# Nanobody variants against ribosomal protein bL17

The target was large ribosomal subunit protein bL17 from the PVC group.

Target sequence: MRHKRIAKKFGRSTSHRKALMSSLVTNLIINSSIKTTLPKAKQARRDAEKMVTLARKGTLAARRLAASRLQSPAAVRILFDSVVPAMEGRPGGYTRIYKLGHRTGDGAEMCLLQWVVTPKKPEASAEKAAPEAESEKKA

Starting nanobody, numbered sequentially along the chain: QVQLVESGGGLVQAGDSLRLSCAASGRTDSIDTMGWFRQAPGKERERVASIYLAGGSPDYADSVKGRFTISRDNAKRTLYLQMNTLKPEDTAVYYCAALAGEFKVYWGQGTQVTVSS

A model of the two together, with the target as the first chain:
């Protein structure tokens, strides 16, 4: 009885947390934003920004490592083809957290985690270029 | 899928009131959270107020508590922000946001609010 309970608790908790973080980062890449609790958002921010730094290397090894952690081929494509180009010239600070207040029930502090630049394939580049293009017009 | 259109912005004097509206259209059935954000020139976008559509008390940024009231007309699928006792510091582009589940967020195009001394 005791061995069964102990083994299930400890082993499952660690794997569950890794799977949760992988899912949050994967979904941030695919959707450009996620709504989650503040503690989860802070950890997902760290993991997501490390993933951007990895992908900026642009090597095959970096792509294979990203694929092993993200568990979605679509997320890997978006990361390398849309997110990384949107972050060009930025040394860090790729995400932003917006606090949403406390949800009803458990009172958890919720927030929105987003990329600082909206990174859709041509839209991320176009959004960044659009402000520059408007400035060039005015100039 | 979801489109948000803000309206009601404009130029007012300090102490005036203004009411912003955000009309939601499209597939709005999955929206569970809505809010107002604002961005002043050269500053980061910040949350002003948010509301869970299933109920509960709205949440406000400290800088607007007691002056601003967020509300929603469920039948019209419209979010409101009543802004009383406006200050020059409230000058910003105000954005409506709608969140559906954990992963989908929709933003409006924004409406300018300018408060002169």
């Amino acid at each position: 009885m005791r061995h069964k309970r102990i083994a299930k608790k400890f082993g499952r908790s660690t794997s569950h947390r890794k799977a949760l973080m992988s899912s949050l980062v994967t979904n941030l890449i695919i959707n450009s934003s996620i709504k989650t609790t503040l503690p989860k958002a802070k950890q997902a921010r760290r993991d997501a920004e490390k993933m951007v730094t990895l992908a900026r290397k642009g090597t095959l090894a970096a792509r294979r490592l990203a694929a092993s952690r993200l568990q979605s081929p679509a997320a890997v494509r978006i990361l390398f083809d849309s997110v990384v180009p949107a972050m060009e010239g930025r040394p860090g600070g790729y995400t932003r957290i917006y606090k949403l207040g406390h949800r009803t029930g458990d009172g958890a502090e919720m927030c929105l985690l987003q990329w600082v630049v909206t990174p859709k394939k041509p839209e991320a580049s176009a959004e960044k270029a659009a402000p520059e293009a408007e400035s060039e017009k005015k100039a | 899928q979801v489109q948000l259109v803000e309206s009601g912005g404009g130029l007012v004097q300090a102490g005036d009131s203004l009411r912003l509206s955000c009309a939601a259209s499209g597939r709005t059935d999955s929206i569970d959270t809505m809010g107002w954000f604002r961005q002043a020139p050269g500053k980061e976008r910040e949350r002003v107020a948010s509301i869970y559509l299933a109920g509960g008390s709205p949440d406000y940024a400290d800088s607007v508590k007691g002056r601003f009231t967020i509300s929603r007309d469920n039948a019209k699928r419209t979010l409101y922000l009543q802004m009383n006792t406006l200050k020059p510091e409230d000058t910003a582009v105000y954005y409506c946001a709608a969140l559906a589940g954990e992963f989908k967020v929709y933003w409006g195009q924004g409406t300018q609010v300018t408060v002169s001394s």

All structures and outcomes here were computed, not measured.

## CDR2, CDR3 and the target's strands

Asp59Asn, applied to the starting nanobody, yielded a binder predicted to be about equivalent. In CDR2, the aspartate had touched target Gly101 and hydrogen-bonded to the backbone of target His102. The pose shifted, and asparagine lay against target Leu100 and Gly101 without that bond, a loss perhaps offset by new hydrogen bonds from binder Arg45 and Tyr52. The starting design remained the parent.

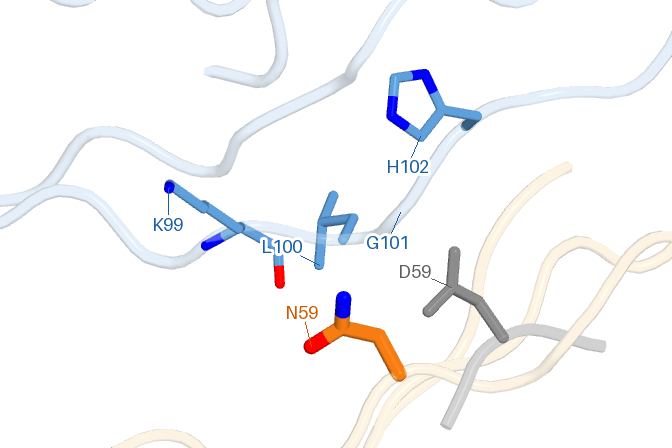
Asp59Asn beside target Leu100, Gly101 and His102, with the old side chain gray, the new one orange and target residues blue. Each close-up shows one of several predicted models, with close polar atoms joined by dashes; the text counts only contacts that most of the models share.

Against the parent, Leu99Ile likely tied on predicted binding and was not kept. This CDR3 position still met target Lys35 and Leu100, and isoleucine also reached target Leu112. Binder Tyr52 gained a hydrogen bond to the target backbone while Asp59 lost its own, suggesting an even trade.

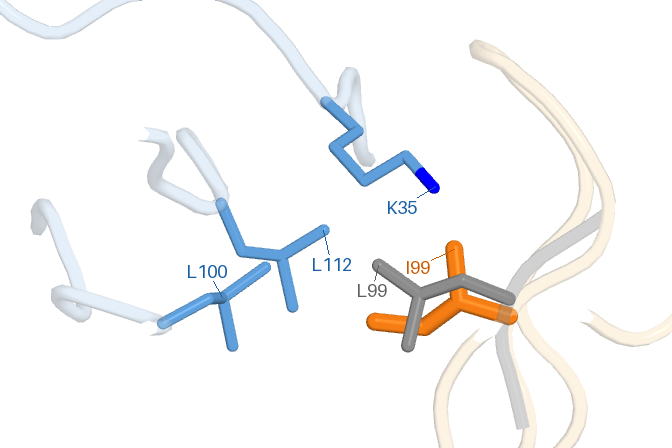
Leu99Ile with target Lys35, Leu100 and Leu112.

## The loops around target Lys35

Thr33Ile + Gly55Glu + Glu102Arg registered as a predicted affinity gain and became the parent. In CDR1, position 33 exchanged a hydrogen bond to target Lys35 for packing against that lysine and target Leu100, plausibly a good use of their nonpolar surfaces. Binder Glu55 only grazed target Thr104, as glycine had, and Arg102 preserved the backbone pairing with target Lys35. No mutation could be credited individually.

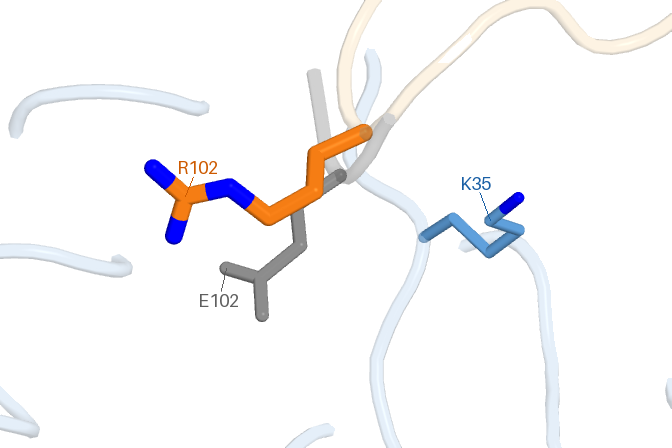
Glu102Arg beside target Lys35.

Ile33Met + Ser57Gln + Phe103Val, assessed against the target, showed a large loss in predicted affinity, and the complex could not be modelled reliably. In the parent, Ser57 had no stable contact, but CDR3's Phe103 rested on target Asn27, Asn31 and Ile34. Valine may have been too small to replace that ring, though the other mutations could have contributed.

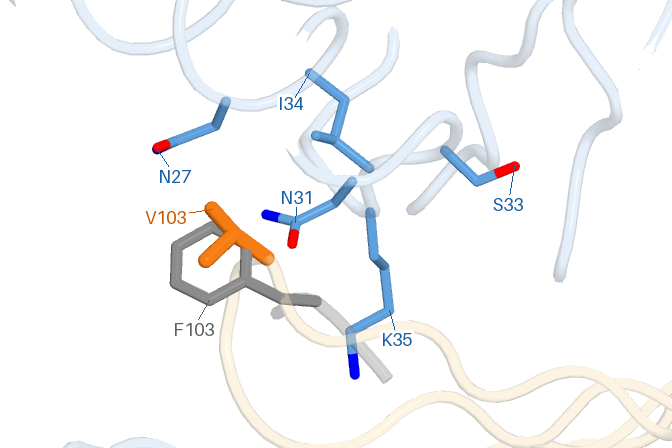
Phe103Val with target Asn27, Asn31 and Ile34.

Between Glu55Ala + Leu99Arg + Gly101Ala and the parent, the predicted advantage went heavily to the parent. The variant had no trustworthy pose. Arginine would have put a positive charge where binder Leu99 met target Lys35 and Leu112, and alanine might have disturbed the backbone hydrogen bond from binder Gly101 to that lysine.

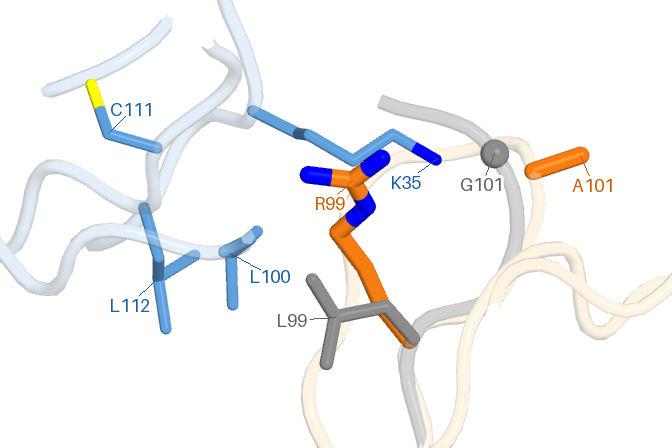
Leu99Arg and Gly101Ala, laid onto the parent's pose, near target Lys35, Leu100 and Leu112.

Asp59Asn + Leu99Met + Gly101Lys yielded a binder predicted to be looser. Asn59 made only glancing contact, while Met99 lay against target Lys35 and Leu100. Binder positions 101 and 102 lost their backbone hydrogen bonds to target Lys35, although binder Ala100 gained one. Replacing a flexible glycine with lysine near another lysine may have unsettled CDR3.

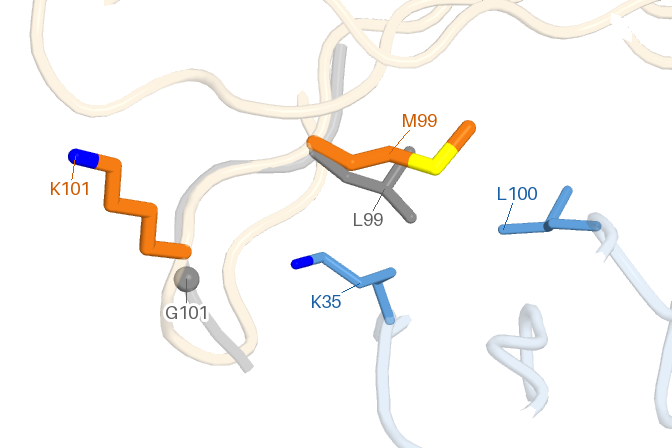
Leu99Met and Gly101Lys by target Lys35 and Leu100, with the parent laid onto the new pose.

## The helical patch and the central contacts

Against the parent, Phe103Met likely lost on predicted binding. Methionine kept target Asn27, reached target Leu24 and paired its backbone with target Lys35, but left target Asn31 and Ile34. A flexible chain apparently covered this patch less well than a flat ring.

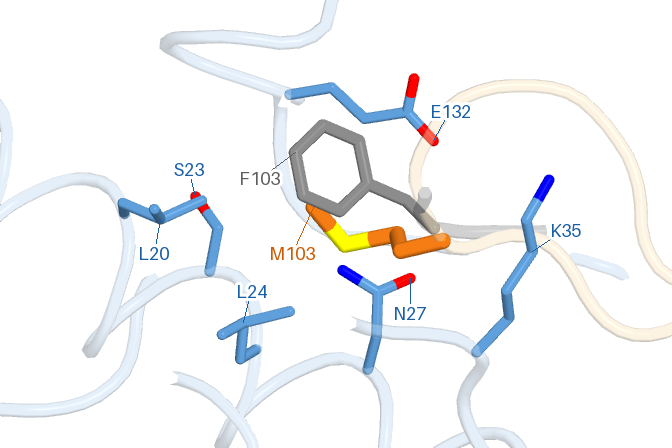
Phe103Met near target Leu24, Asn27 and Lys35, with the parent laid onto the new pose.

Ser50Asp registered as a large predicted affinity loss, with no dependable placement of the binder. The CDR2 serine had nestled against target Leu100 and hydrogen-bonded to its backbone. Aspartate would bring a charge into this close contact and could not donate a hydrogen bond as a hydroxyl can, probably a poor exchange.

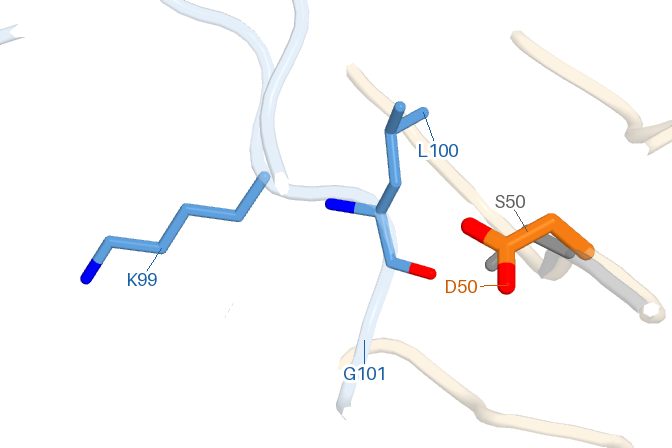
Ser50Asp, laid onto the parent's pose, beside target Lys99, Leu100 and Gly101.

Asp32Asn showed a loss in computed affinity. The salt bridge from this CDR1 position to target Lys35 became a hydrogen bond, with no changes elsewhere. Since the side chains are nearly the same size, the negative charge was probably what mattered.

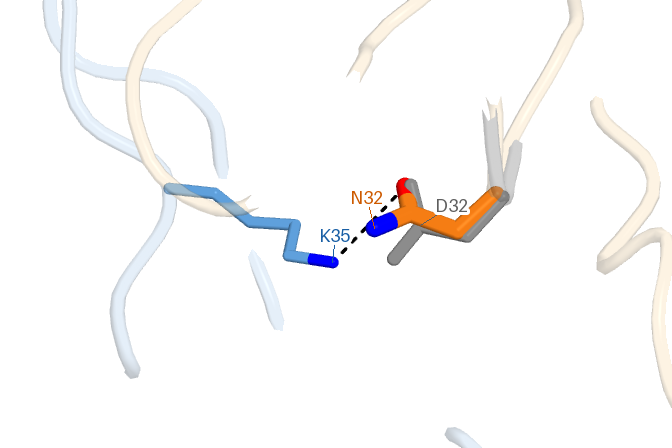
Asp32Asn beside target Lys35, with the parent laid onto the new pose.

Between Ile33Lys + Phe103Leu and the parent, predicted binding strongly favored the parent. No convincing complex emerged. Lysine would have replaced a nonpolar contact with a like charge next to target Lys35, while leucine removed the ring from the helical patch; either could have hurt.

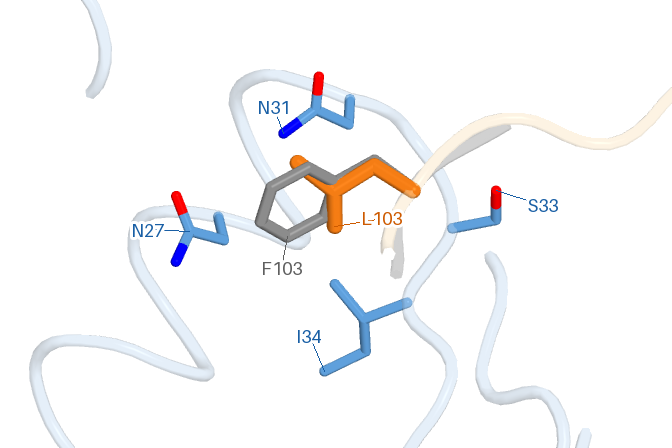
Phe103Leu, laid onto the parent's pose, with target Asn27, Asn31 and Ile34.

Asp32Ser + Ser50Ala + Tyr52Met yielded a binder predicted to be far looser, and its pose was uncertain. The mutations removed the charge facing target Lys35, the hydroxyl beside target Leu100, and a tyrosine that had hydrogen-bonded to target Gly101's backbone while covering target His102, Arg103 and Met110. Their separate costs could not be resolved.

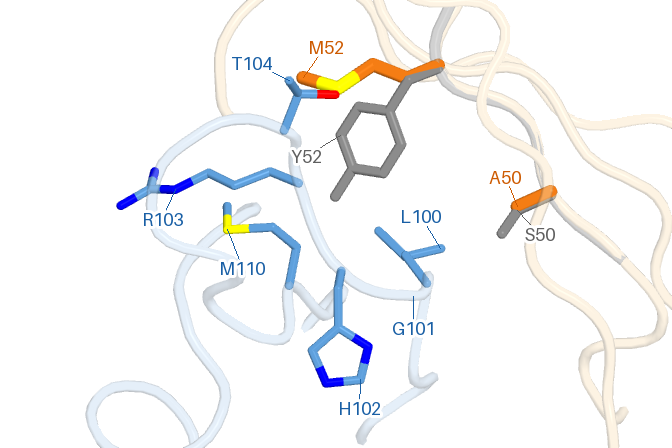
Tyr52Met and Ser50Ala, laid onto the parent's pose, along target Leu100 to Thr104 and Met110.

Against the parent, Ile33Trp + Asp59Ala + Arg102Asp likely lost on predicted binding. Tryptophan kept target Leu100 and hydrogen-bonded to its backbone, but binder positions 33 and 99 both stopped packing against target Lys35. Ala59 lost touch with target Gly101, while Asp102 retained its backbone pairing. Poorer enclosure of the lysine was one possible cause.

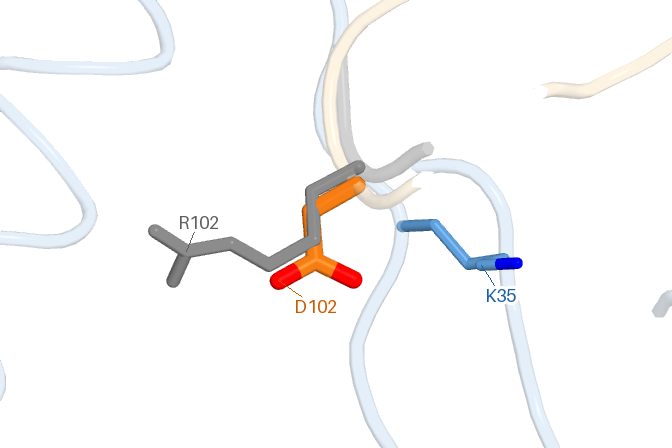
Arg102Asp beside target Lys35.

Phe103Leu alone registered as a large predicted affinity loss. Leucine touched target Asn27 but no longer reached target Asn31 or Ile34. Hydrophobicity alone seemed insufficient here, and this mutation could have explained much of the earlier result with Ile33Lys.

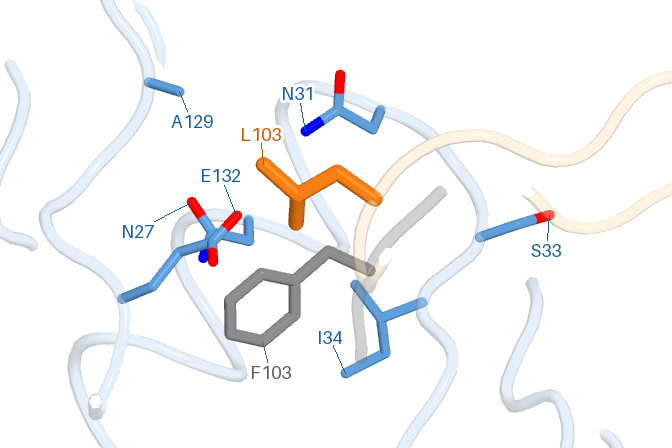
Phe103Leu among target Asn27, Asn31, Ser33 and Ile34.

## CDR2 along the target loop

Pro58Thr + Asp59Asn showed a gain in computed affinity and became the parent. Binder position 58 had no lasting target contact before or after. Asn59 kept target Gly101 and added a hydrogen bond to the backbone of target His102, while binder Ser57 gained hydrogen bonds to target Thr104. Asp59Asn alone had tied in the starting design, so removing proline may have let CDR2 settle differently, although the parent had also changed.

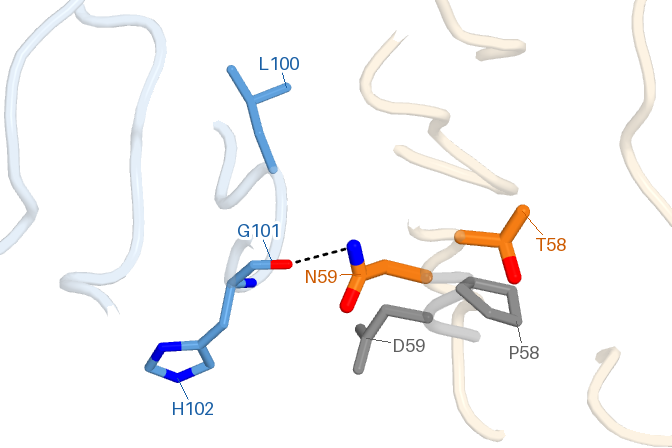
Asp59Asn and Pro58Thr near target Leu100, Gly101 and His102.

## CDR3 and the surface around target Leu112

Between Leu99Ile and this new parent, the predicted advantage went to the variant, which was carried forward. Leucine had touched target Lys35 and Leu112; isoleucine touched the lysine and target Leu100. Binder Arg47 lost a hydrogen bond and Tyr52 some packing, so the contacts did not readily explain the gain. Given its earlier tie, the mutation's value seemed to depend on its surroundings.

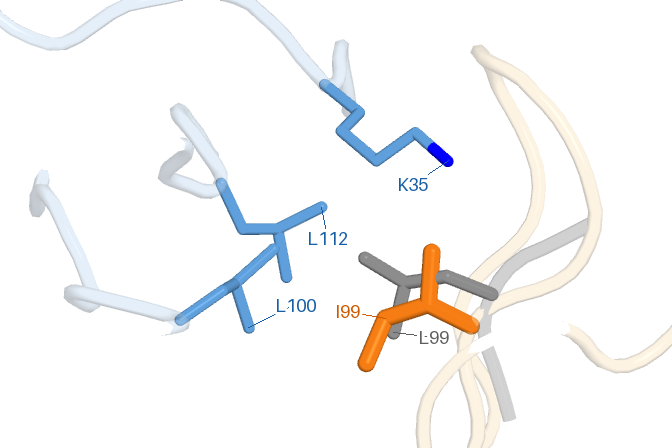
Leu99Ile among target Lys35, Leu100 and Leu112.

Ser50Val + Phe103Trp + Lys104Arg yielded a binder predicted to be looser. Valine touched target Leu100 without serine's hydrogen bond. Tryptophan preserved the ring's packing and reached target Glu132, but lost a backbone hydrogen bond to target Ser33, and Arg104 found no stable partner. Hydrogen bonds elsewhere were both gained and lost, leaving the cause unclear.

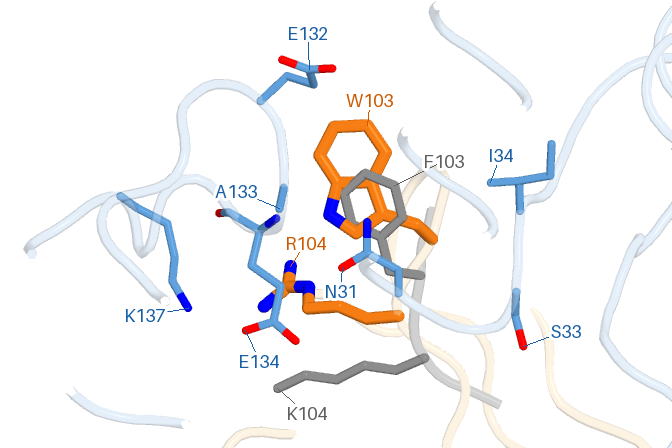
Phe103Trp and Lys104Arg near target Asn31, Ser33, Ile34 and Glu132.

Against the parent, Val105Ala likely won on predicted binding and was kept. The smaller CDR3 side chain still touched target Leu112, and binder framework residue Arg47 gained a salt bridge to target Glu109. Trimming valine may have allowed the nanobody to seat a little differently.

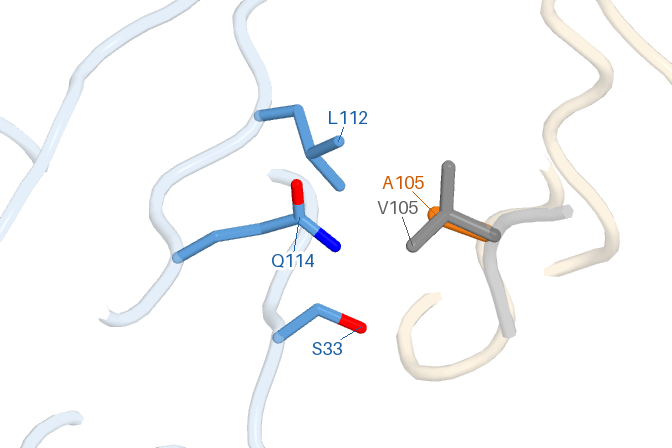
Val105Ala with target Ser33, Leu112 and Gln114.

## The whole interface

The best design carried Thr33Ile + Gly55Glu + Pro58Thr + Asp59Asn + Leu99Ile + Glu102Arg + Val105Ala and was predicted to bind far better than the start, with a confidently modelled interface.

Final sequence: QVQLVESGGGLVQAGDSLRLSCAASGRTDSIDIMGWFRQAPGKERERVASIYLAEGSTNYADSVKGRFTISRDNAKRTLYLQMNTLKPEDTAVYYCAAIAGRFKAYWGQGTQVTVSS

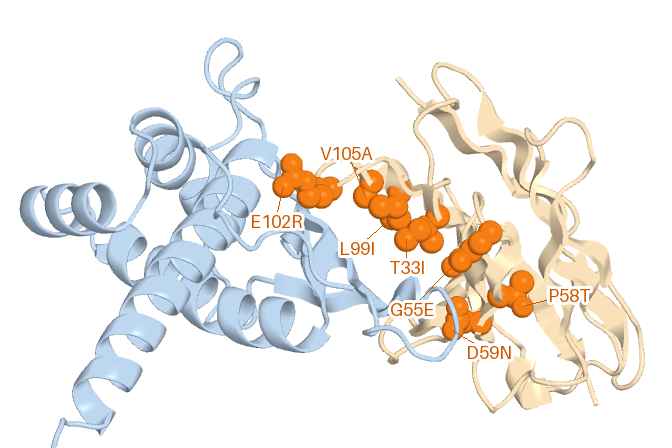
The final complex, with the target pale blue, the binder pale orange and side chains that differ from the start as orange spheres.

The predictions favored a binder that surrounded target Lys35 with a negative charge from Asp32 and backbone hydrogen bonds from Gly101 and Arg102. They favored nonpolar cover for target Leu100 and Leu112, supplied by binder Ile33, Ile99 and a small Ala105. Against target Asn27, Asn31 and Ile34, phenylalanine was the best residue tried at binder position 103.

Along the target backbone from Leu100 to Arg103, the favored design offered neutral hydrogen-bonding residues: Ser50, Tyr52, Ser57 and Asn59, the last alongside Thr58. Its framework covered target Tyr98, and its Glu44, Arg47, Glu55 and Arg102 formed salt bridges with target Arg96, Glu109, Arg103 and Glu132, respectively, though none of these residues was tested alone.

The predictions argued against neutralizing binder Asp32, putting aspartate at position 50 or replacing the ring at 103 with leucine or methionine. Positive charges at binder positions 33, 99 and 101, close to target Lys35, also looked best avoided, although that evidence came only from combined mutations.